Fitting a nanobody to a DUF86 protein

A leucine sits in a surface loop of our target, a DUF86 domain-containing protein from Gammaproteobacteria. With the phenylalanine and proline that follow it, it forms a hydrophobic strip, and this is where our binder, a 121-residue nanobody, is modelled to sit. Every structure and binding outcome here is computed rather than measured.

Target sequence: MLTLNLTRAVQLCVDTGAHLVTATLFPPPDTMGQTFDILMEAGIIHADLAGRMKKAVGFRNLAIHNGDAINWSIVYAIAQHHLTDFEDFAKAVVALL

Starting nanobody: QVQLQESGGGLVQAGGSLRLSCAASGRTDSIKVMGWFRQAPGTEREFVAAIGVLHDAIYYADSVKGRFTISIDKAKNTVYLQMNSLKPEDTAVYYCAATVLSDRGRLVNYWGQGTQVTVSS

Modelled complex:
């Protein structure tokens, strides 16, 4: 359940970001993380937030590929840490939607 | 409002070089991205290169990597495209473009009128 909610939250942010990328001149991103780099370069999010979102993508990818090998208490702690990141991203982009 | 004016197009032999310039005027302080697109007859406009004003991040189409170089003079709000090792396939109208973050928090793209580049074999 926690892994699914983290995956969904990250995917929603990436999908929203990719939509915004189409409003720029930059080409489609090659990776989920590159989406946030493009948003940073276009001035939509700050470099600090872009870095935090890229870390969330990294944790999401780790959780998907290593689900049975991952300590779920650590996954929970990481997910709690990133709740603010999802909120900050939503605040940064809501006026553009 | 932003206006874009391209220059530097022309006729060149294959293997040659051209340098395109695009000067931005108007409300240039809100420009976030500048870039180049091209369109050959009977095709859709395709991405060539773009540069971000904030961090100078650069992106190229695969077809031009290693041959074309984008650069920007922020003081003049002018973007350049140095085109080396030109091929007949590079023949197109080249358009300058800019992405602006408007007063109302919207992303808006502005386009130049285009400059013709013709590469003869």
């Amino acid at each position: 359940m926690l892994t699914l909610n983290l995956t969904r939250a990250v995917q929603l942010c990436v999908d929203t970001g990719a939509h915004l990328v189409t409003a720029t001149l930059f080409p489609p991103p090659d990776t989920m993380g590159q989406t946030f780099d493009i948003l940073m370069e276009a001035g939509i999010i700050h470099a600090d937030l872009a870095g935090r979102m890229k870390k969330a993508v990294g944790f999401r990818n780790l959780a998907i590929h290593n689900g049975d090998a991952i300590n779920w208490s650590i996954v929970y702690a990481i997910a709690q840490h990133h709740l603010t990141d999802f909120e900050d991203f939503a605040k940064a982009v809501v006026a553009l939607l | 409002q932003v206006q874009l004016q391209e220059s530097g197009g022309g006729l060149v032999q294959a293997g040659g070089s051209l340098r395109l310039s695009c000067a931005a005027s108007g409300r240039t302080d809100s420009i976030k991205v500048m870039g180049w697109f091209r369109q050959a007859p009977g095709t859709e406009r395709e991405f060539v290169a773009a540069i971000g004003v904030l961090h100078d991040a650069i992106y190229y189409a695969d077809s031009v990597k290693g041959r074309f170089t984008i650069s920007i003079d922020k003081a003049k709000n002018t973007v350049y495209l140095q085109m080396n090792s030109l091929k007949p396939e590079d023949t197109a109208v080249y358009y300058c473009a800019a992405t602006v973050l408007s007063d109302r928090g919207r992303l808006v793209n502005y386009w130049g009128q285009g400059t013709q580049v013709t590469v003869s074999s």

Numbering runs sequentially along each chain, with no antibody scheme. The leucine is target Leu25, surrounded by the nanobody's Val33 in CDR1, Ala97 and Thr99 in CDR3, and Phe37 and Trp111 in the framework. CDR2 covers target Phe26 and Pro27 and reaches Met40 and Glu41 on a nearby target helix. Every replacement is in the nanobody, and each variant is built on the running best and compared with it.

Does Gly52→Lys/Tyr59→Met make this binder stickier to the target?

Result: No, it is predicted to be far less sticky. In CDR2, Gly52 grazes target Phe26 and Glu41, while Tyr59 rests on target Phe26 and Pro27. The variant cannot be placed reliably. A long lysine may crowd the interface, though the methionine could also contribute.

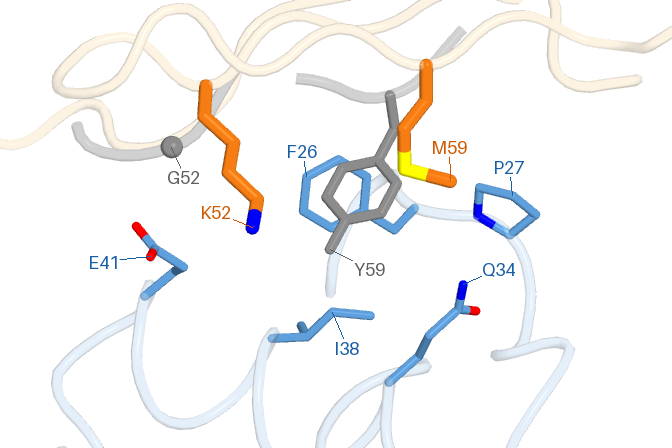
Gly52→Lys/Tyr59→Met, with old side chains gray, new ones orange and target residues, including Phe26, Pro27 and Glu41, blue. The close-ups each come from a single predicted structure, whose polar contacts are dashed; the description keeps to bonds found in a majority of the models.

Is His55→Tyr/Leu101→Thr likely to strengthen binding?

Result: Yes, predicted binding improves, and this becomes the running best. Tyr55 in CDR2 lies against target Met40 and Glu41, as histidine did. In CDR3, Leu101 brushed target Leu96, whereas threonine has no lasting partner. The larger ring may cover the methionine better, but either replacement could be responsible.

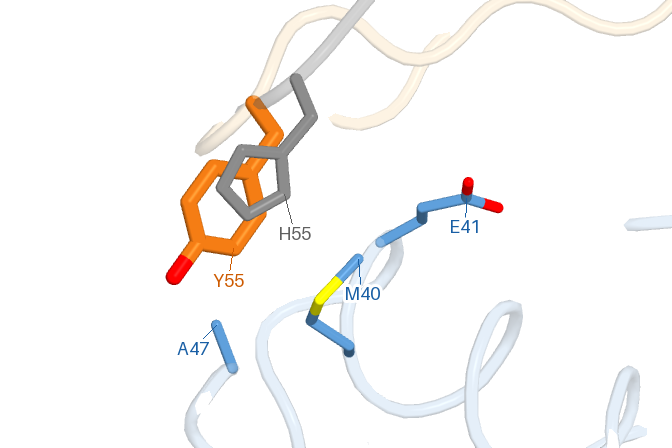
His55→Tyr beside target Met40, Glu41 and Ala47.

Does Ala50→Tyr/Ala97→Tyr cost us anything in binding?

Result: Yes, the predicted loss is large. Ala50 in CDR2 sits against target Phe26, and Ala97 against target Leu25. With tyrosines there, no convincing complex forms in the model, suggesting that at least one of these spots has no room for a ring.

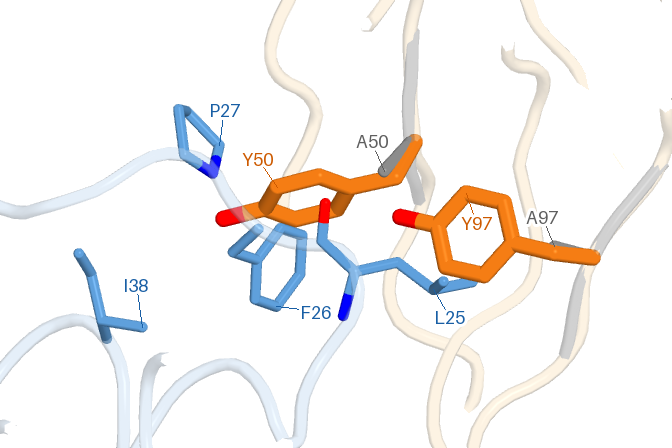
Ala50→Tyr/Ala97→Tyr laid onto the earlier design's pose, near target Leu25 and Phe26.

Does Thr99→Trp make the nanobody stickier?

Result: No, it is expected to be much less sticky. Thr99 nestles against target Thr24 and hydrogen-bonds to the backbone of target Leu25. Tryptophan alone is enough to leave the binding mode uncertain, probably because it cannot reproduce that compact, polar fit.

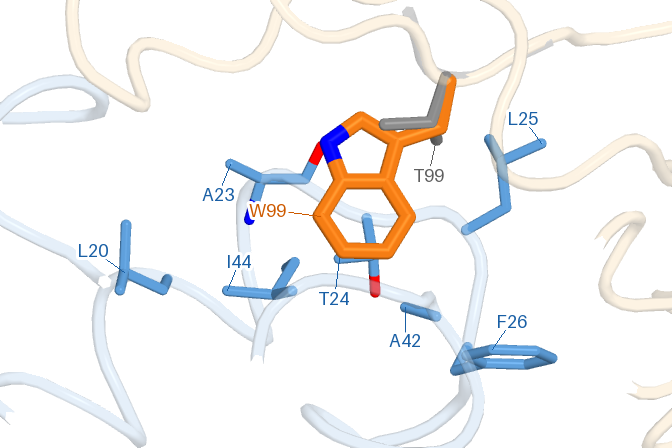
Thr99→Trp overlaid on the earlier design's pose, with target Thr24, Leu25 and Phe26.

Is Val33→Leu/Thr99→Ser likely to strengthen binding?

Result: No, predicted binding is far weaker. Val33 touches target Leu25, Phe26 and Ala42, and Thr99 holds the same target loop. Both replacements look mild, yet the model finds no dependable placement. Serine keeps a hydroxyl, so the trouble may be threonine's missing methyl, leucine's extra reach, or both.

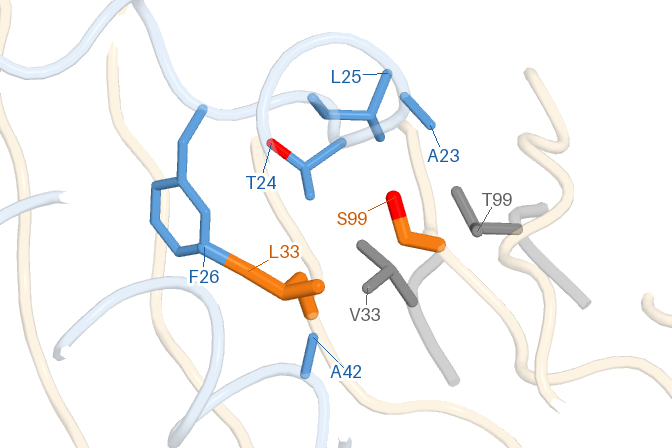
Val33→Leu/Thr99→Ser near target Thr24, Leu25, Phe26 and Ala42.

Does Asp103→Glu/Arg104→Ser cost us any binding?

Result: No, it gains predicted binding and becomes the running best. In CDR3, neither aspartate nor glutamate at 103 keeps hold of the target, and serine gives up Arg104's faint touch on target Ala95. The pair removes a positive charge, but the contacts do not explain the gain.

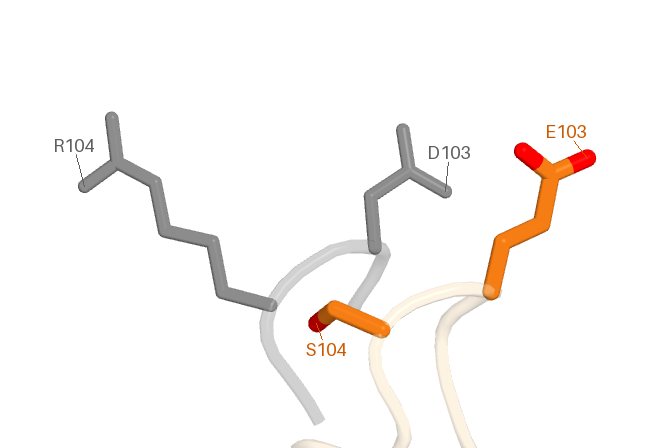
Asp103→Glu/Arg104→Ser, with no target residue close enough to draw.

Does Ala57→Phe/Leu107→Ile make this binder stickier?

Result: No, it is modelled as less sticky. Ala57 in CDR2 touches target Glu41; phenylalanine also reaches target Asp37 and Met40 and adds a backbone hydrogen bond to Glu41. Ile107 in CDR3 keeps leucine's contacts with target Ala23 and Ile44.

The neighbours rearrange, too. Binder Val53 and Leu54 gain backbone hydrogen bonds to target Glu41 while Tyr59 loses its hold there, and binder Lys32 takes over from Val33 against target Ala42. New contacts need not add up to a better fit.

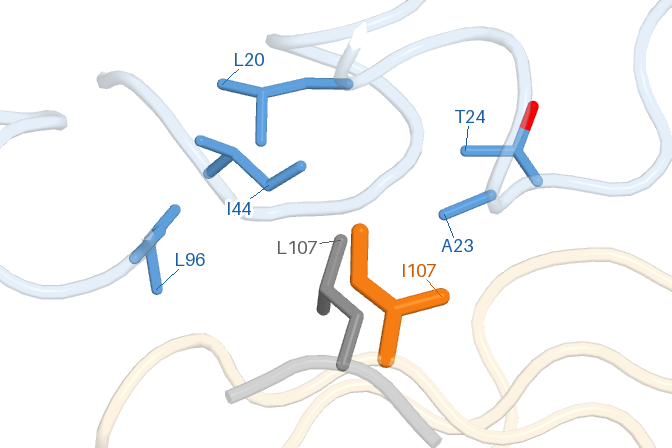
Leu107→Ile among target Ala23, Ile44 and Leu96.

Is Gly52→Ala/Asn109→Tyr likely to strengthen binding?

Result: No, it is predicted to weaken it greatly. Asn109 in CDR3 only skims the target in the running best. Tyrosine presses on target Thr22, Ala23 and Leu25 and hydrogen-bonds to the backbones of Thr22 and Ala23. Ala52 settles against target Phe26, and binder Tyr55 and Thr99 gain contacts as well. These apparently favorable changes leave the loss unexplained.

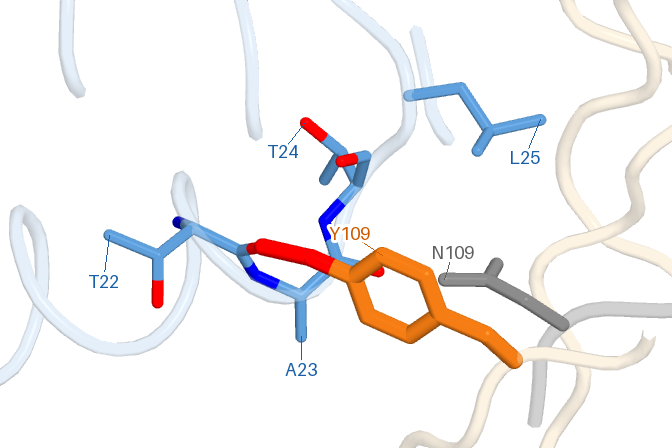
Asn109→Tyr beside target Thr22, Ala23, Thr24 and Leu25.

Does Thr99→Ile/Arg106→Tyr cost us anything in binding?

Result: Yes, much of the computed binding is lost. Arg106 in CDR3 only grazes target Ala95 and Leu96, whereas Thr99 bonds to the backbone of target Leu25. The variant has no trustworthy pose. Isoleucine branches like threonine but lacks its hydroxyl, making it the likelier cause, although the pair cannot prove that.

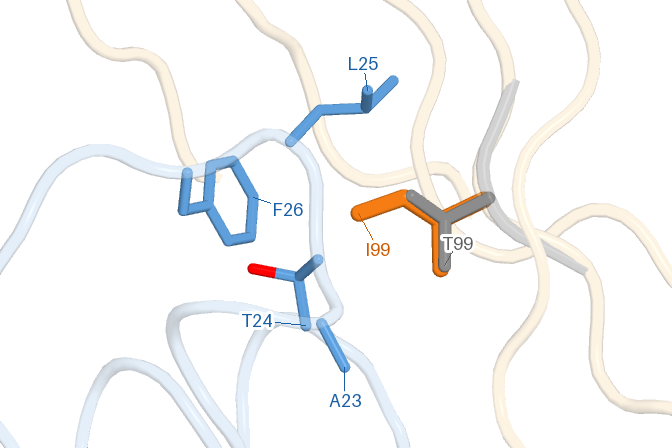
Thr99→Ile laid onto the earlier design's pose, by target Ala23, Thr24, Leu25 and Phe26.

Does Gly105→Leu make the nanobody stickier?

Result: No, less sticky, by the prediction. Leucine turns this CDR3 glycine's glancing contact with target Leu96 into real hydrophobic packing, which would ordinarily help. One possibility is that the loop needs a backbone shape that glycine adopts more easily.

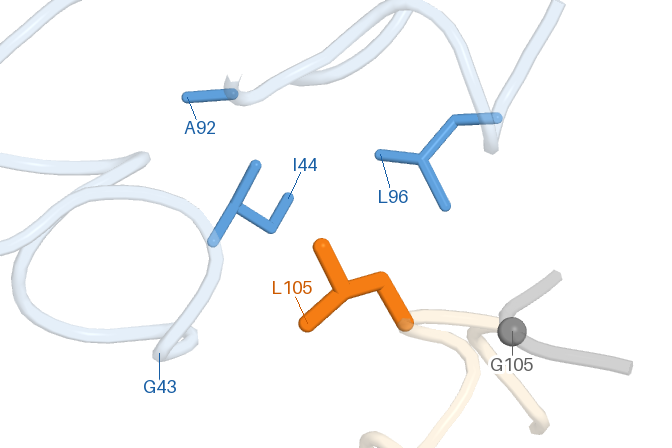
Gly105→Leu near target Ile44, Ala92 and Leu96.

Is Gly52→Leu/Tyr59→Leu likely to strengthen binding?

Result: No, modelled binding falls sharply. In the running best, Tyr59 lies across target Phe26, Pro27 and Glu41 and hydrogen-bonds to the glutamate. The variant cannot be positioned with confidence. As with lysine, bulk at 52 may crowd target Phe26 and Glu41, but again Tyr59 changes alongside it.

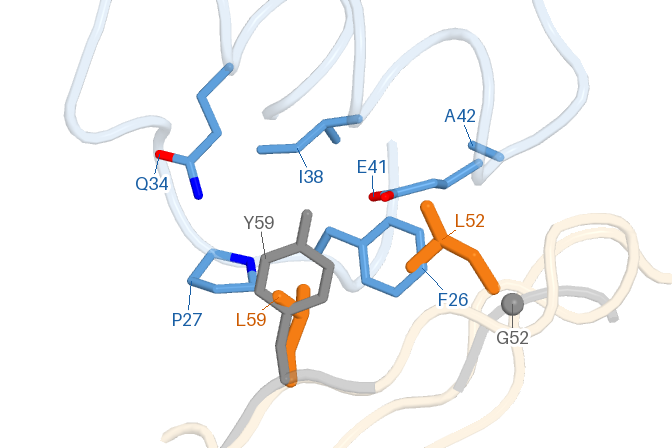
Gly52→Leu/Tyr59→Leu superimposed on the earlier design's pose, with target Phe26, Pro27 and Glu41.

Does Val33→Ile/Asn109→Ser cost us any binding?

Result: Yes, a large loss is predicted. Ile33 keeps target Phe26 and Ala42 but trades Leu25 for Thr24, while Ser109, like asparagine, makes only light contact. Binder Tyr59 lets go of target Glu41 as Tyr55 engages it, and binder Lys32 meets target Ala42. A poorer fit around the target loop is plausible, though neither replacement is isolated.

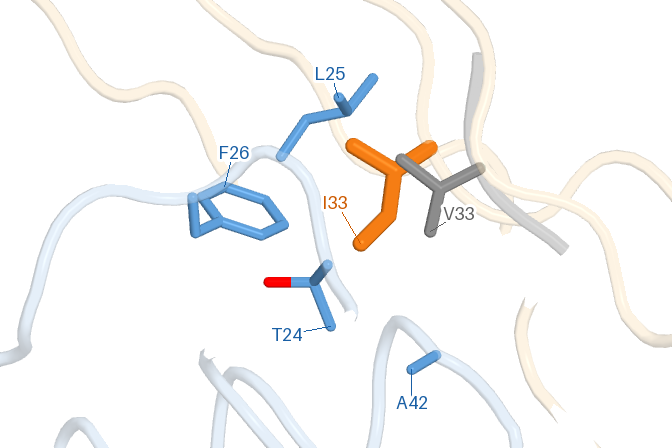
Val33→Ile with target Thr24, Leu25, Phe26 and Ala42.

Does Leu54→Ile/Tyr59→Ser make this binder stickier?

Result: No, it is expected to be less sticky. Position 54 in CDR2 stays marginal, brushing target Glu41 instead of Gly43. Ser59 still meets target Phe26 and Pro27 but loses tyrosine's packing and hydrogen bond with Glu41. That is the most visible change, which does not establish it as the cause.

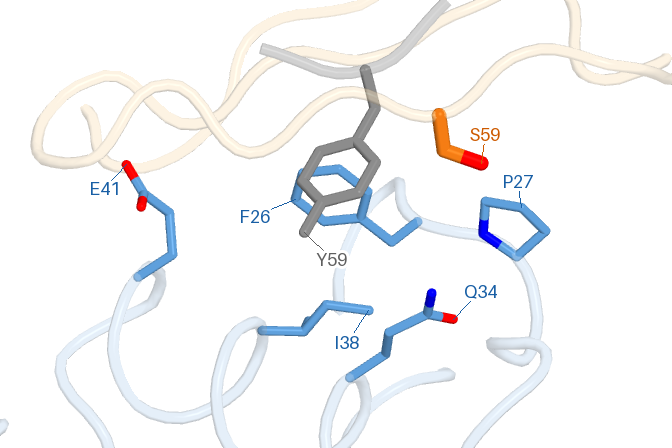
Tyr59→Ser near target Phe26, Pro27 and Glu41.

Is Ile51→Thr/Thr99→Ile likely to strengthen binding?

Result: No, computed binding is much weaker. Ile51 in CDR2 hardly reaches target Phe26, and the variant has no reliable placement. This second poor showing with Ile99 points toward threonine's fit and hydrogen bond at target Leu25, though Thr51 may do harm of its own.

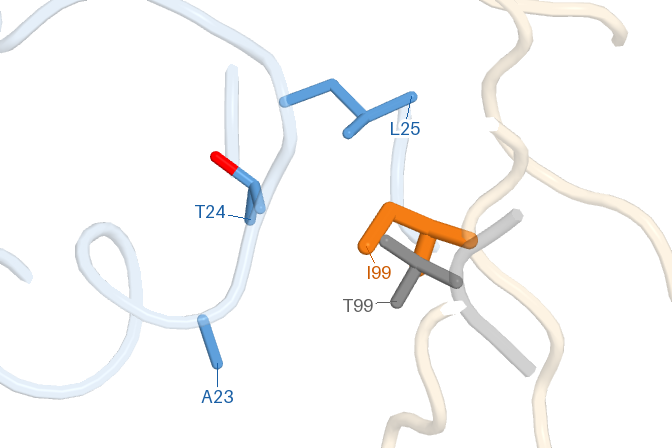
Thr99→Ile beside target Ala23, Thr24 and Leu25.

Does Val33→Ile/Gly52→Ser cost us anything in binding?

Result: No cost; predicted binding holds about level, and the running best stays. This time Ile33 keeps all of valine's partners and adds target Thr24. Ser52 rests on target Phe26 and hydrogen-bonds to the backbone of target Glu41, which binder Tyr55 also touches. Since isoleucine at 33 and a small side chain at 52 can be tolerated, suspicion for the earlier losses with Ile33 and Ala52 shifts toward the accompanying Asn109 replacements.

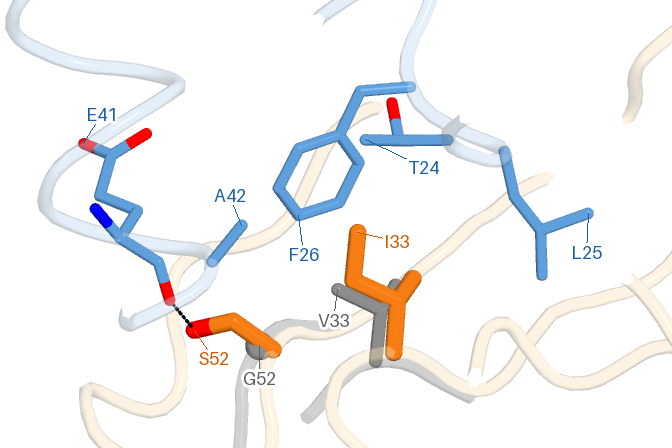
Val33→Ile/Gly52→Ser among target Leu25, Phe26, Glu41 and Ala42.

Does Tyr59→Ala/Ala97→Gly make the nanobody stickier?

Result: No, it is modelled as about equally sticky and is not kept. Ala59 retains target Phe26 and Pro27 but releases Glu41, and Gly97 scarcely reaches target Leu25. Binder Lys32 replaces Val33 against target Ala42, while Val53 and Leu54 gain backbone hydrogen bonds to target Glu41, perhaps compensating. Tyr59's hydrogen bond appears dispensable in this setting.

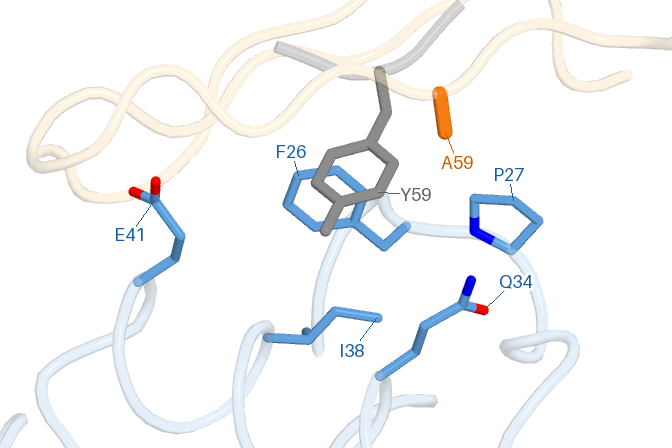
Tyr59→Ala with target Phe26, Pro27 and Glu41.

Is Lys32→Leu likely to strengthen binding?

Result: Yes, predicted binding improves, giving a new running best. Lys32 in CDR1 lightly touches target Ala42. Leucine brushes both Ala42 and target Ile44, while binder Leu107 stops packing against Ile44. The credit belongs to this lone replacement, perhaps because an uncharged side chain suits that hydrophobic edge, though the contacts are slight.

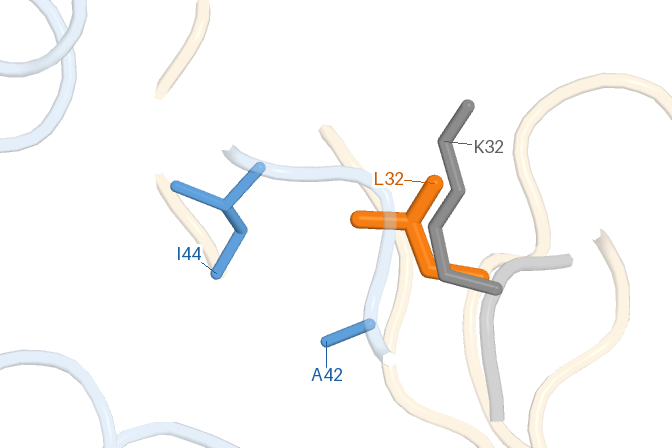
Lys32→Leu beside target Ala42 and Ile44.

Does Ala50→Leu/Asn109→Met cost us any binding?

Result: Yes, the expected loss is severe. Ala50 abuts target Phe26, and in the running best Asn109 hydrogen-bonds to the backbone of target Ala23. No credible complex emerges for the variant. Leucine may be too large, and methionine lacks asparagine's hydrogen-bonding amide; either could matter.

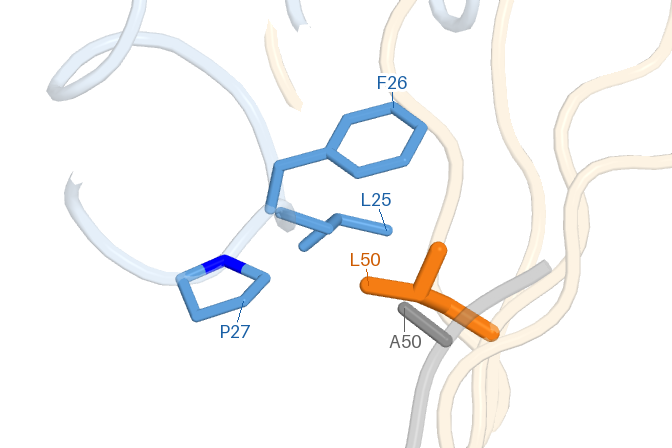
Ala50→Leu near target Leu25, Phe26 and Pro27.

Does Gly35→Pro/Tyr55→Trp make this binder stickier?

Result: No, it is predicted to be far less sticky. Gly35 in CDR1 lies just within reach of target Leu25, and Tyr55 leans on target Met40. The variant's pose is unresolved. Proline could distort the nanobody's backbone, or tryptophan could fit poorly against the helix.

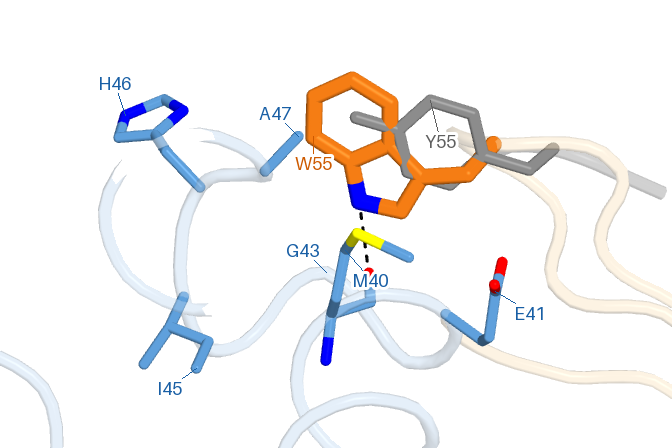
Tyr55→Trp near target Met40, Glu41 and Ala47.

The best design overall carries Lys32→Leu/His55→Tyr/Leu101→Thr/Asp103→Glu/Arg104→Ser. It is predicted to bind far better than the starting nanobody, with a confidently modelled interface.

Final nanobody: QVQLQESGGGLVQAGGSLRLSCAASGRTDSILVMGWFRQAPGTEREFVAAIGVLYDAIYYADSVKGRFTISIDKAKNTVYLQMNSLKPEDTAVYYCAATVTSESGRLVNYWGQGTQVTVSS

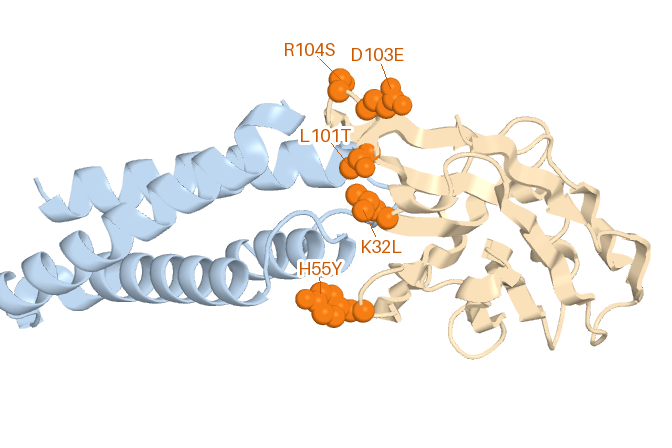
The whole final complex, with the target pale blue, the binder pale orange and side chains that differ from the start as orange spheres.

What does this target want from a binder? The predictions favor a close hydrophobic fit around its loop: binder Val33, Phe37, Ala97 and Trp111 around target Leu25, Val33, Ala50 and Tyr59 against target Phe26, and Phe47 and Tyr59 on target Pro27. They also favor compact polar side chains that bond to the target's backbone, with Thr99 reaching Leu25 and Asn109 reaching Ala23. Every variant that replaces either binder residue fares far worse, although only Thr99 is tested alone.

The predicted gains come from around that core. Leucine is favored over lysine at binder position 32. Tyr55 against target Met40 arrives paired with Thr101, and Glu103 with Ser104, so their individual worth is unknown. Binder Ala57 and Tyr59 cover target Glu41, with some latitude at 59, and binder Leu107 rests on target Ala23 and Leu96.

The models argue against bulky side chains at binder positions 50, 52, 97 and 99, though the evidence for the first three comes from paired replacements, and against leucine in place of Gly105. They also discourage choosing a replacement just because it adds contacts, since several variants touch the target in new places and are still predicted to bind less well.